# Antibody recognition of a bacterial DUF3601 protein

The target was a bacterial protein containing a DUF3601 domain, and the sequence used may represent just one domain. Its binding site combined the face of several strands with neighboring loops.

Target sequence: MSRFEVGKCYRVKKSFTALRDKFETGELLTYKESAYSRYDGITGHIFRDETPSTRVWDIYDGDTPDFGDLFEEVR

Starting antibody Fv: VH: QVQLQESGPGLVAPSQSLSITCTVSGFSFSKVSVNWVRQPPGKGLEWLGMINYNGETFYNSALKSRLSISKDNSKSQVFLKMNSLHTDDTARYYCARLAEGRTDYWGQGTTLTVSS VL: DIVLTQSPASLSASVGETVTITCRASGNVSALLAWYQQKQGKSPQLLVYYAFILLDGVPSRFSGSGSGTQYSLKINSLQPEDFGSYYCQHWGSSDMTFGGGTKLEIK

In silico complex, binder last:
Amino acid sequence: MSRFEVGKCYRVKKSFTALRDKFETGELLTYKESAYSRYDGITGHIFRDETPSTRVWDIYDGDTPDFGDLFEEVR
Amino acid sequence: QVQLQESGPGLVAPSQSLSITCTVSGFSFSKVSVNWVRQPPGKGLEWLGMINYNGETFYNSALKSRLSISKDNSKSQVFLKMNSLHTDDTARYYCARLAEGRTDYWGQGTTLTVSS
Amino acid sequence: DIVLTQSPASLSASVGETVTITCRASGNVSALLAWYQQKQGKSPQLLVYYAFILLDGVPSRFSGSGSGTQYSLKINSLQPEDFGSYYCQHWGSSDMTFGGGTKLEIK
């Protein structure tokens, strides 16, 4: 999948660590929005987990992670 | 351990120029941006400008004609220059790191007094 | 430019009370909003980033909320160390801006 859709639920396919947040296999996340800061070159993908807490997957410019390797759409 | 430390002249006469150095340690410049922020006595925070990880500079539009920000990557230093000082420029001047989506580290600040 | 309007400008409260400070943006800030605490004579300290996420070490009695143009910082069960000034900040594709601040004083 090349991008997230607002309000859709995703499952973490395999554990990984973002800049400061950890995502574990099997976690369910509802996508809220993405934000970009040109000042530090970071895109943040913002989710809500089931507790509910806000989670952020942040990616530096130039990094090219494969979204489909990390997440799968649920529903 | 990440640190930012400002150093400057303390007291300067009106119409003169200010030069403040921010020395950064405990991390690489390659992925960070450095902000300059000031706070007049008893007042709020005012963003002055920044230099990003690519060396591109951005300035507060109201102050742009008087400001210059530069850096020396080999020394991990960022420089703020302000020309044509007024007494209204009296403030505490901070440098602060923007990295990893957050402004998490601030220097202690250095006080500038502009007095005739 | 995004203008951030904080309210109230000042607030008196007692230890143990719950308070809410608001930050209204003139345009959508897309969760690129932070909250800072500044105690008298000290540098600002980051509390909340991405509007909702507490910096490690910040007590859980602090929480950020909001969406679009309306954001809030809530402090449950105020402690003596929570008194000081609070600022919101936005940065993103527009110039960086701070709110005007909220001074939180002991009653």

Residues were numbered sequentially along each chain, without an antibody numbering scheme. All structures were computed, and the effect of each substitution was inferred from a prediction rather than measured. Each candidate was built from, and compared with, the reference: the best design up to that point.

## Light-chain Y50F

Light-chain Y50, in CDR-L2, lay against target R20 and V56. With Y50F, predicted affinity went down. No reliable pose emerged. Phenylalanine differs only in lacking the hydroxyl, so that group probably mattered, although it had no hydrogen bond to the target in the starting model.

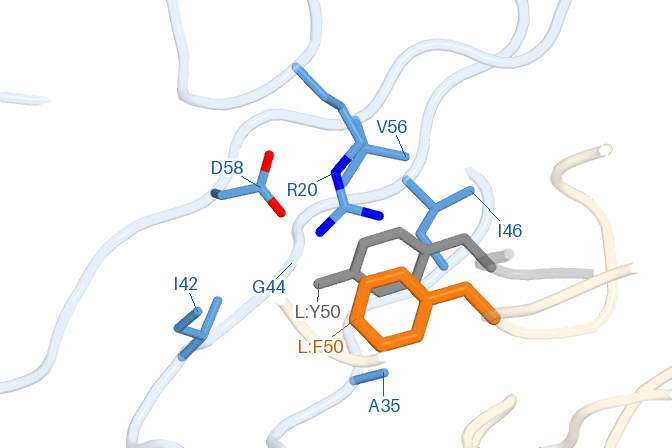
Light-chain Y50F is shown with target residues including R20, V56 and D58, with the old side chain gray, the new one orange and the target's residues blue. Here and below, any dashes link polar atoms that lie close in one sampled model; only those that persist from model to model count as bonds in the text.

## Heavy-chain N52L

Heavy-chain N52, in CDR-H2, only grazed target R38 and Y39. As far as binding the target went, N52L was predicted to be detrimental. The complex could not be placed with confidence. A small, neutral amide may have suited this polar edge better than leucine did.

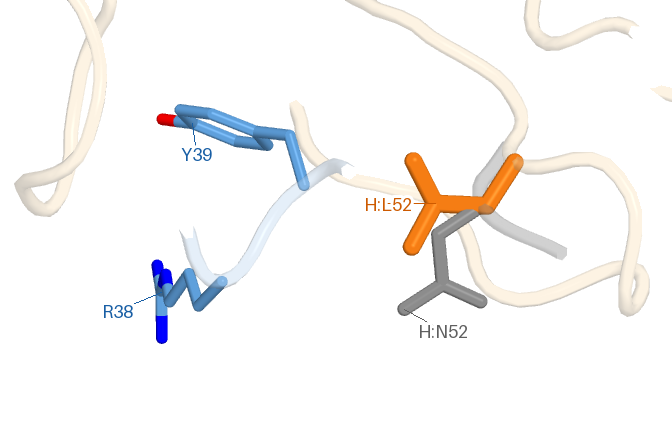
Heavy-chain N52L is shown with target R38 and Y39.

## Light-chain D95F

Light-chain D95, in CDR-L3, also sat at the fringe of target R38 and Y39. The D95F candidate was predicted to bind more loosely than the reference. Its pose was uncertain, but losing a negative charge near the target's arginine was a plausible cause.

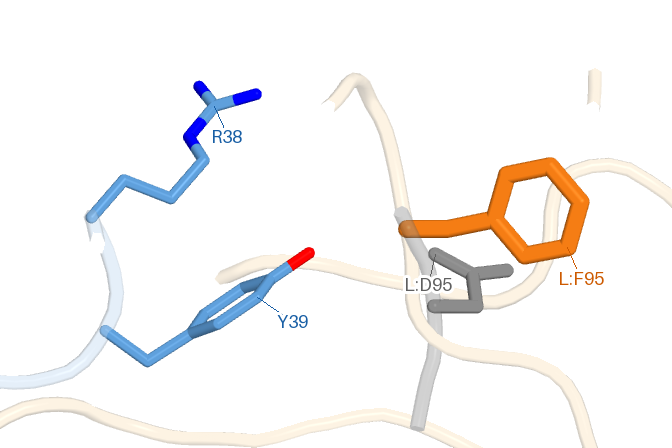
Light-chain D95F is shown with target R38 and Y39.

## Light-chain Y49R/G92N

Light-chain Y49, a framework residue, rested on target R20 and hydrogen-bonded to it, while G92 in CDR-L3 skimmed target Y36 through Y39. Predicted binding was greatly diminished by Y49R/G92N. No dependable structure resulted. Charge repulsion from R20 and crowding at the former glycine were both possible, and the pair could not separate them.

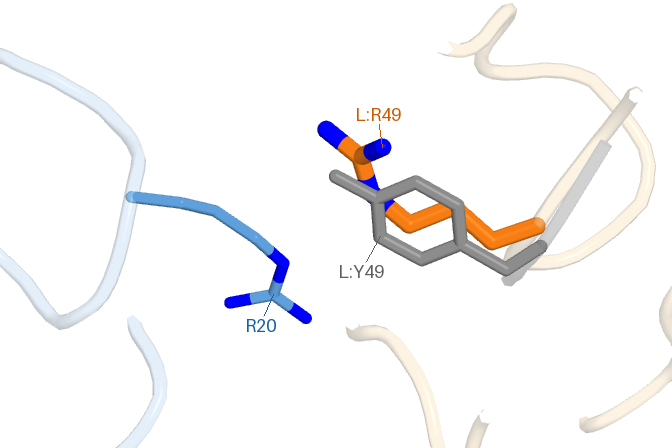
Light-chain Y49R, laid onto the earlier design's pose, is shown with target R20.

## Light-chain S94Y

Light-chain S94, in CDR-L3, hydrogen-bonded through its backbone to target Y39. S94Y was predicted to be affinity-neutral and was not adopted. Tyrosine kept the same bond, which probably explained the tolerance, since a backbone contact need not depend on the side chain.

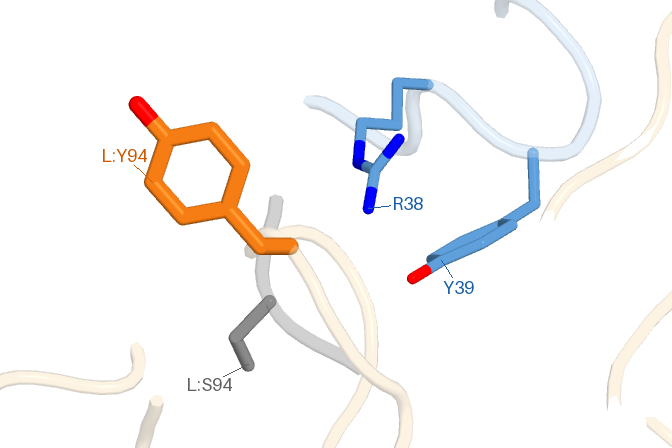
Light-chain S94Y is shown with target R38 and Y39.

## Light-chain Y49W/Y50F

Light-chain Y49 and Y50 both contacted target R20, and Y50 also reached target V56. Computed affinity fell with Y49W/Y50F. The geometry was left unresolved. Both positions stayed aromatic but lost their hydroxyls; because Y50F had been unfavorable alone, the tryptophan's contribution remained unclear.

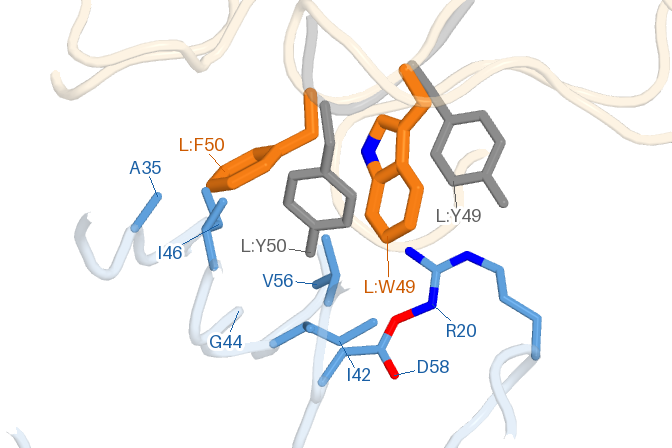
Light-chain Y49W/Y50F, laid onto the earlier design's pose, is shown with target residues including R20 and V56.

## Heavy-chain F58Y/E100Y

Heavy-chain F58, in CDR-H2, leaned on target R38 and Y39. Heavy-chain E100, in CDR-H3, touched target L19 and made a backbone hydrogen bond with target R20. For target binding, F58Y/E100Y was predicted to be harmful. No trustworthy pose was obtained. Removing an acid near R20 may have contributed, though neither substitution was tested alone.

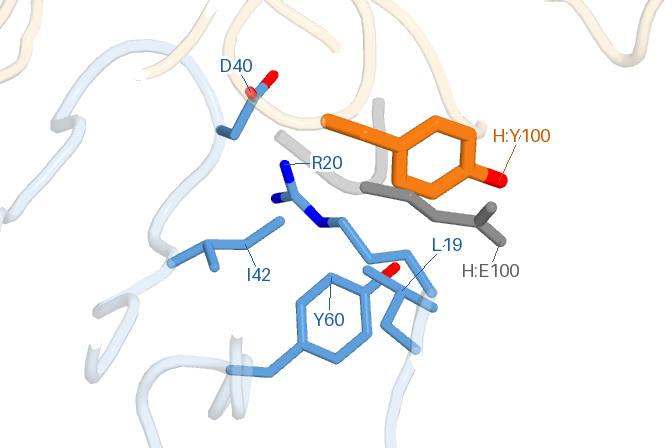
Heavy-chain E100Y is shown with target residues including L19, R20 and D40.

## Light-chain G92W

Light-chain G92 made only glancing contact with target Y36 through Y39. The G92W candidate was modelled as a far looser binder than the reference. Its placement was doubtful. Glycine permits close approach and unusual backbone angles, and a side chain here may have compromised either, consistent with the earlier candidate carrying asparagine.

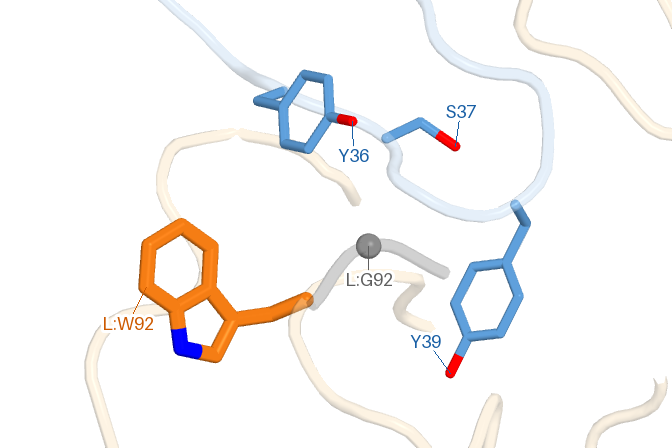
Light-chain G92W is shown with target Y36, S37 and Y39.

## Light-chain Y49K

Light-chain Y49 offered target R20 both a ring and a hydrogen bond. Y49K sharply diminished predicted binding. Although no convincing pose remained, this single substitution showed that the position was sensitive. Lysine probably sacrificed the tyrosine's fit against arginine while bringing like charges together.

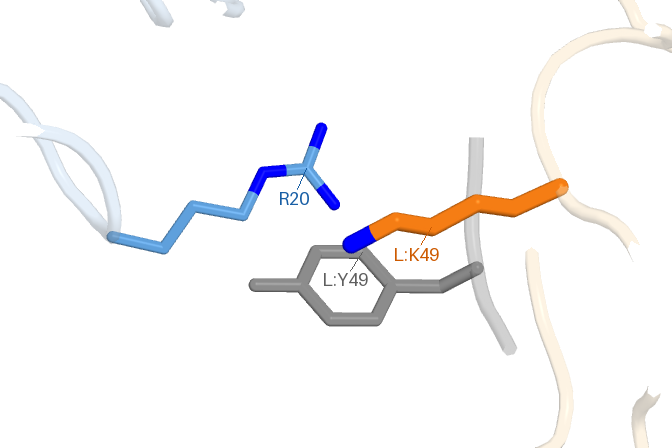
Light-chain Y49K is shown with target R20.

## Heavy-chain N52E with light-chain A31K

Heavy-chain N52 bordered target R38 and Y39, and light-chain A31, in CDR-L1, brushed target E33 and I46. Together, N52E and A31K were predicted to be strongly affinity-reducing. The model gave no firm arrangement. Each new charge might have complemented a target neighbor, so the original contacts did not explain the loss.

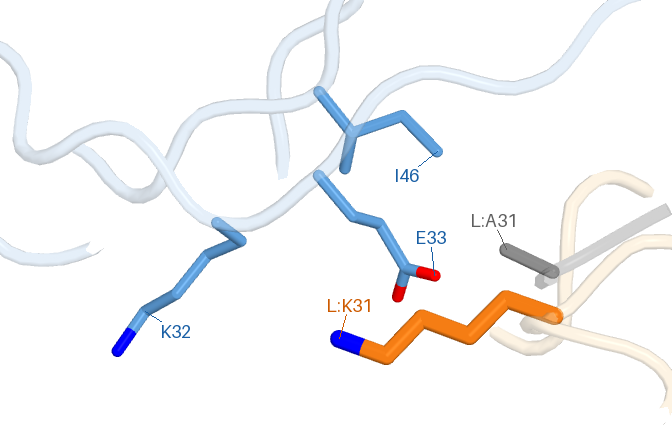
Light-chain A31K, laid onto the earlier design's pose, is shown with target K32, E33 and I46.

## Light-chain L32K/G92R

Light-chain L32, in CDR-L1, rested against target A35, while G92 skirted target Y36 through Y39. Predicted affinity dropped steeply with L32K/G92R. The binding mode was uncertain. Lysine put a charge at a nonpolar contact and arginine added bulk in place of glycine, and either could have been responsible.

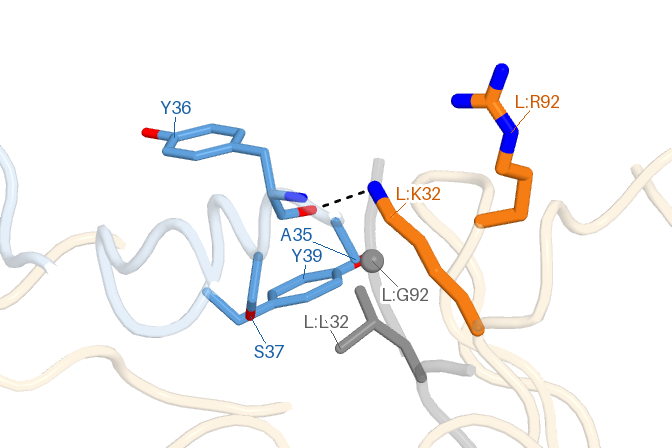
Light-chain L32K/G92R is shown with target A35, Y36, S37 and Y39.

## Heavy-chain Y53F with light-chain D95H

Heavy-chain Y53, in CDR-H2, covered target D40 and G41, and light-chain D95 lay just within reach of target R38 and Y39. Where target binding was concerned, this pair was predicted to be detrimental. No pose could be trusted. As with D95F, an acid near R38 disappeared, but the missing tyrosine hydroxyl may also have mattered.

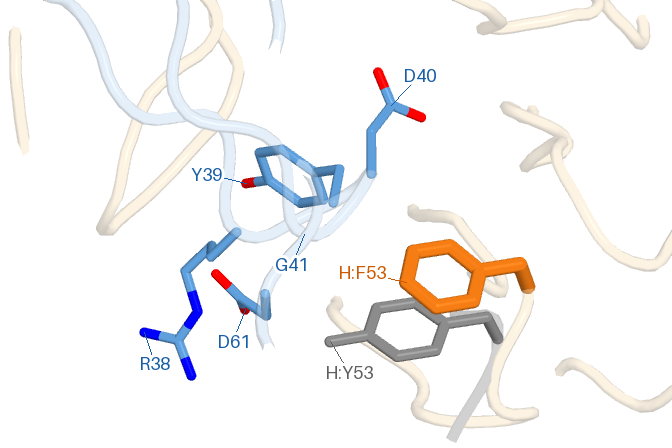
Heavy-chain Y53F is shown with target residues including D40 and G41.

## Light-chain S30F/Y50V

Light-chain S30, in CDR-L1, lightly touched target E33 through A35 and I46, while Y50 met target R20 and V56. The S30F/Y50V candidate was expected to bind far more loosely than the reference. It yielded no reliable complex. Valine removed both ring and hydroxyl at an already sensitive position, although the added phenylalanine may have shared the blame.

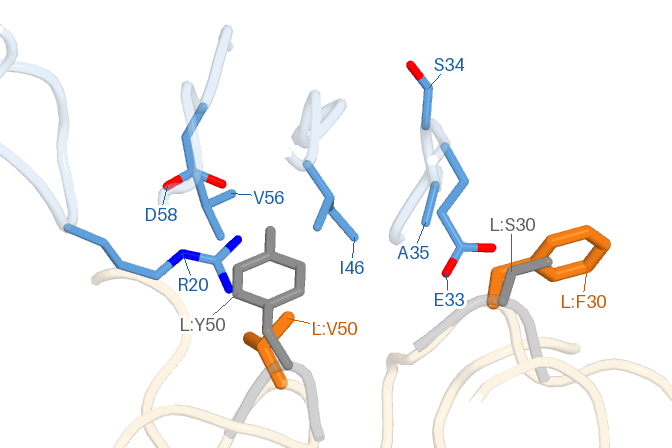
Light-chain S30F/Y50V is shown with target residues including R20, E33, I46 and V56.

## Heavy-chain L98F with light-chain I53L

Heavy-chain L98, in CDR-H3, pressed against target Y39 and D40, and light-chain I53, in CDR-L2, against target V56. Predicted binding was enhanced, and this candidate became the reference, carrying both substitutions forward. Heavy-chain F98 kept the same partners, whereas light-chain L53 only grazed target R20 and T54. An aromatic ring may have fitted Y39 better, but neither substitution could be credited separately.

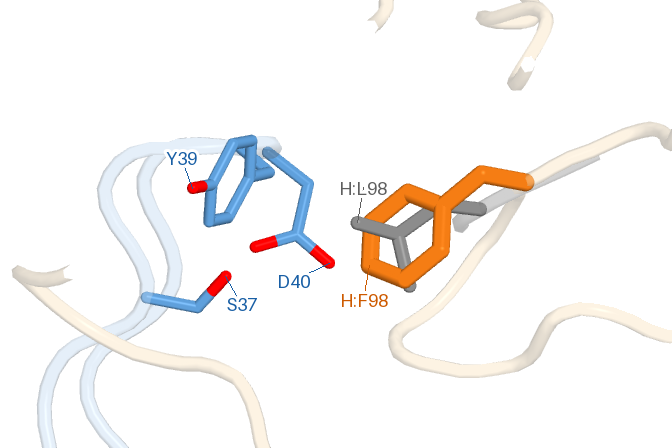
Heavy-chain L98F is shown with target S37, Y39 and D40.

## Heavy-chain G101V

Heavy-chain G101, in CDR-H3, formed a backbone hydrogen bond with target D40. G101V was predicted to be strongly affinity-enhancing and joined the earlier pair in a new reference. Valine retained that bond and added packing against target S37 and I42. Elsewhere, light-chain A31 gained a backbone hydrogen bond with target E33, and light-chain Y50 reached target I46. The compact, branched side chain probably filled vacant space and helped seat the whole Fv.

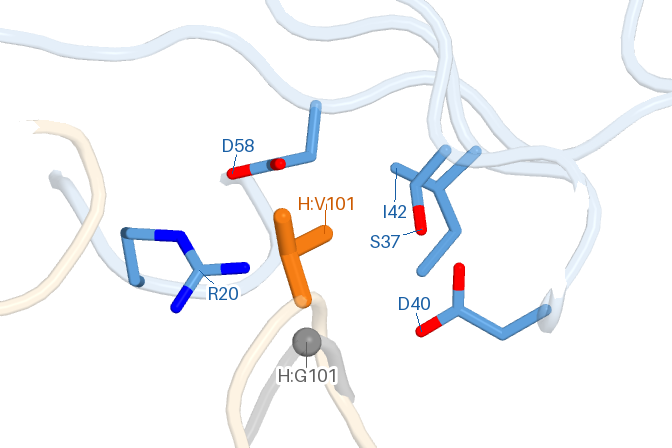
Heavy-chain G101V is shown with target residues including S37, D40 and I42.

## Light-chain Y49M/S94G

Light-chain Y49 still lay against and hydrogen-bonded to target R20, while S94 now only brushed target R38 and Y39. Computed affinity went down with Y49M/S94G, and the reference was retained. Light-chain M49 scarcely reached R20, though G94 made backbone hydrogen bonds with target R38 and Y39. Heavy-chain S33, N52 and Y53 gained hydrogen bonds to target Y39 or D40, but heavy-chain F98 lost its packing on both, and heavy-chain E100 lost target L19. The new bonds apparently failed to offset these losses, which could not be assigned to either substitution alone.

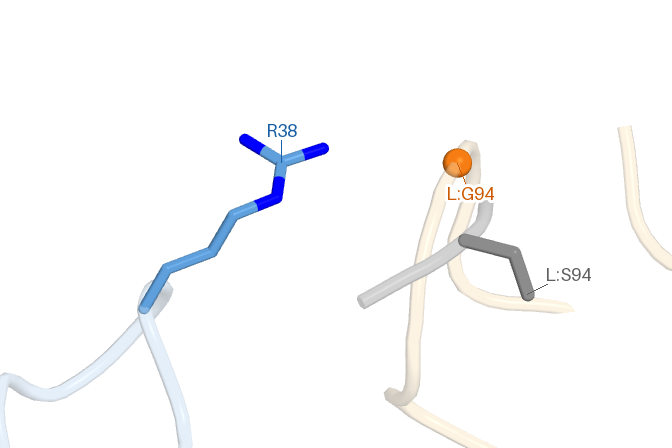
Light-chain S94G is shown with target R38.

## The resulting design

The best design combined heavy-chain L98F/G101V with light-chain I53L. It was predicted to bind far better than the starting antibody, with a confidently modelled interface.

Final sequence: VH: QVQLQESGPGLVAPSQSLSITCTVSGFSFSKVSVNWVRQPPGKGLEWLGMINYNGETFYNSALKSRLSISKDNSKSQVFLKMNSLHTDDTARYYCARFAEVRTDYWGQGTTLTVSS VL: DIVLTQSPASLSASVGETVTITCRASGNVSALLAWYQQKQGKSPQLLVYYAFLLLDGVPSRFSGSGSGTQYSLKINSLQPEDFGSYYCQHWGSSDMTFGGGTKLEIK

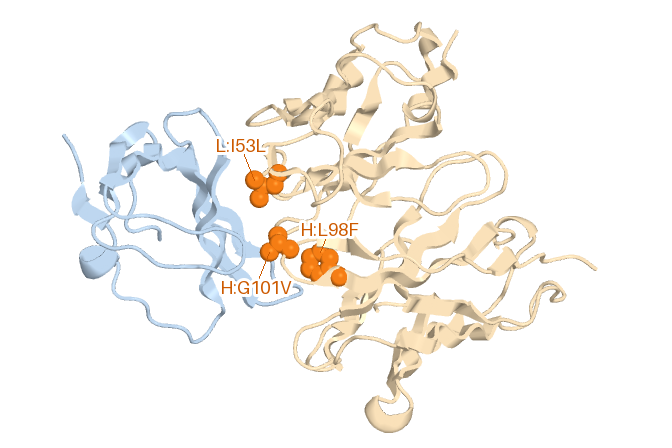
The whole final complex is shown with the target pale blue, the binder pale orange and side chains that differ from the start as orange spheres.

## What the target wanted from a binder

The predictions favored aromatic and nonpolar side chains around target Y39, supplied by heavy-chain M50, F58 and F98 and light-chain W91 and M96. Beside them, heavy-chain V101 provided the clearest gain, a small hydrophobic group against target S37 and I42 that preserved the backbone bond to D40.

Around target R20, the predictions favored tyrosine at light-chain positions 49 and 50. In the final model Y49 hydrogen-bonded to R20, while Y50 spanned target R20, G44, I46 and V56 and hydrogen-bonded to D58. Light-chain L32, F52 and L53 added nonpolar cover over the target's strands.

The predictions disfavored replacing either tyrosine, especially with a positive charge at light-chain position 49. They also favored keeping light-chain G92 as glycine, light-chain D95 acidic and heavy-chain N52 small and polar. Slight contact alone did not mean that a position had room for a larger side chain.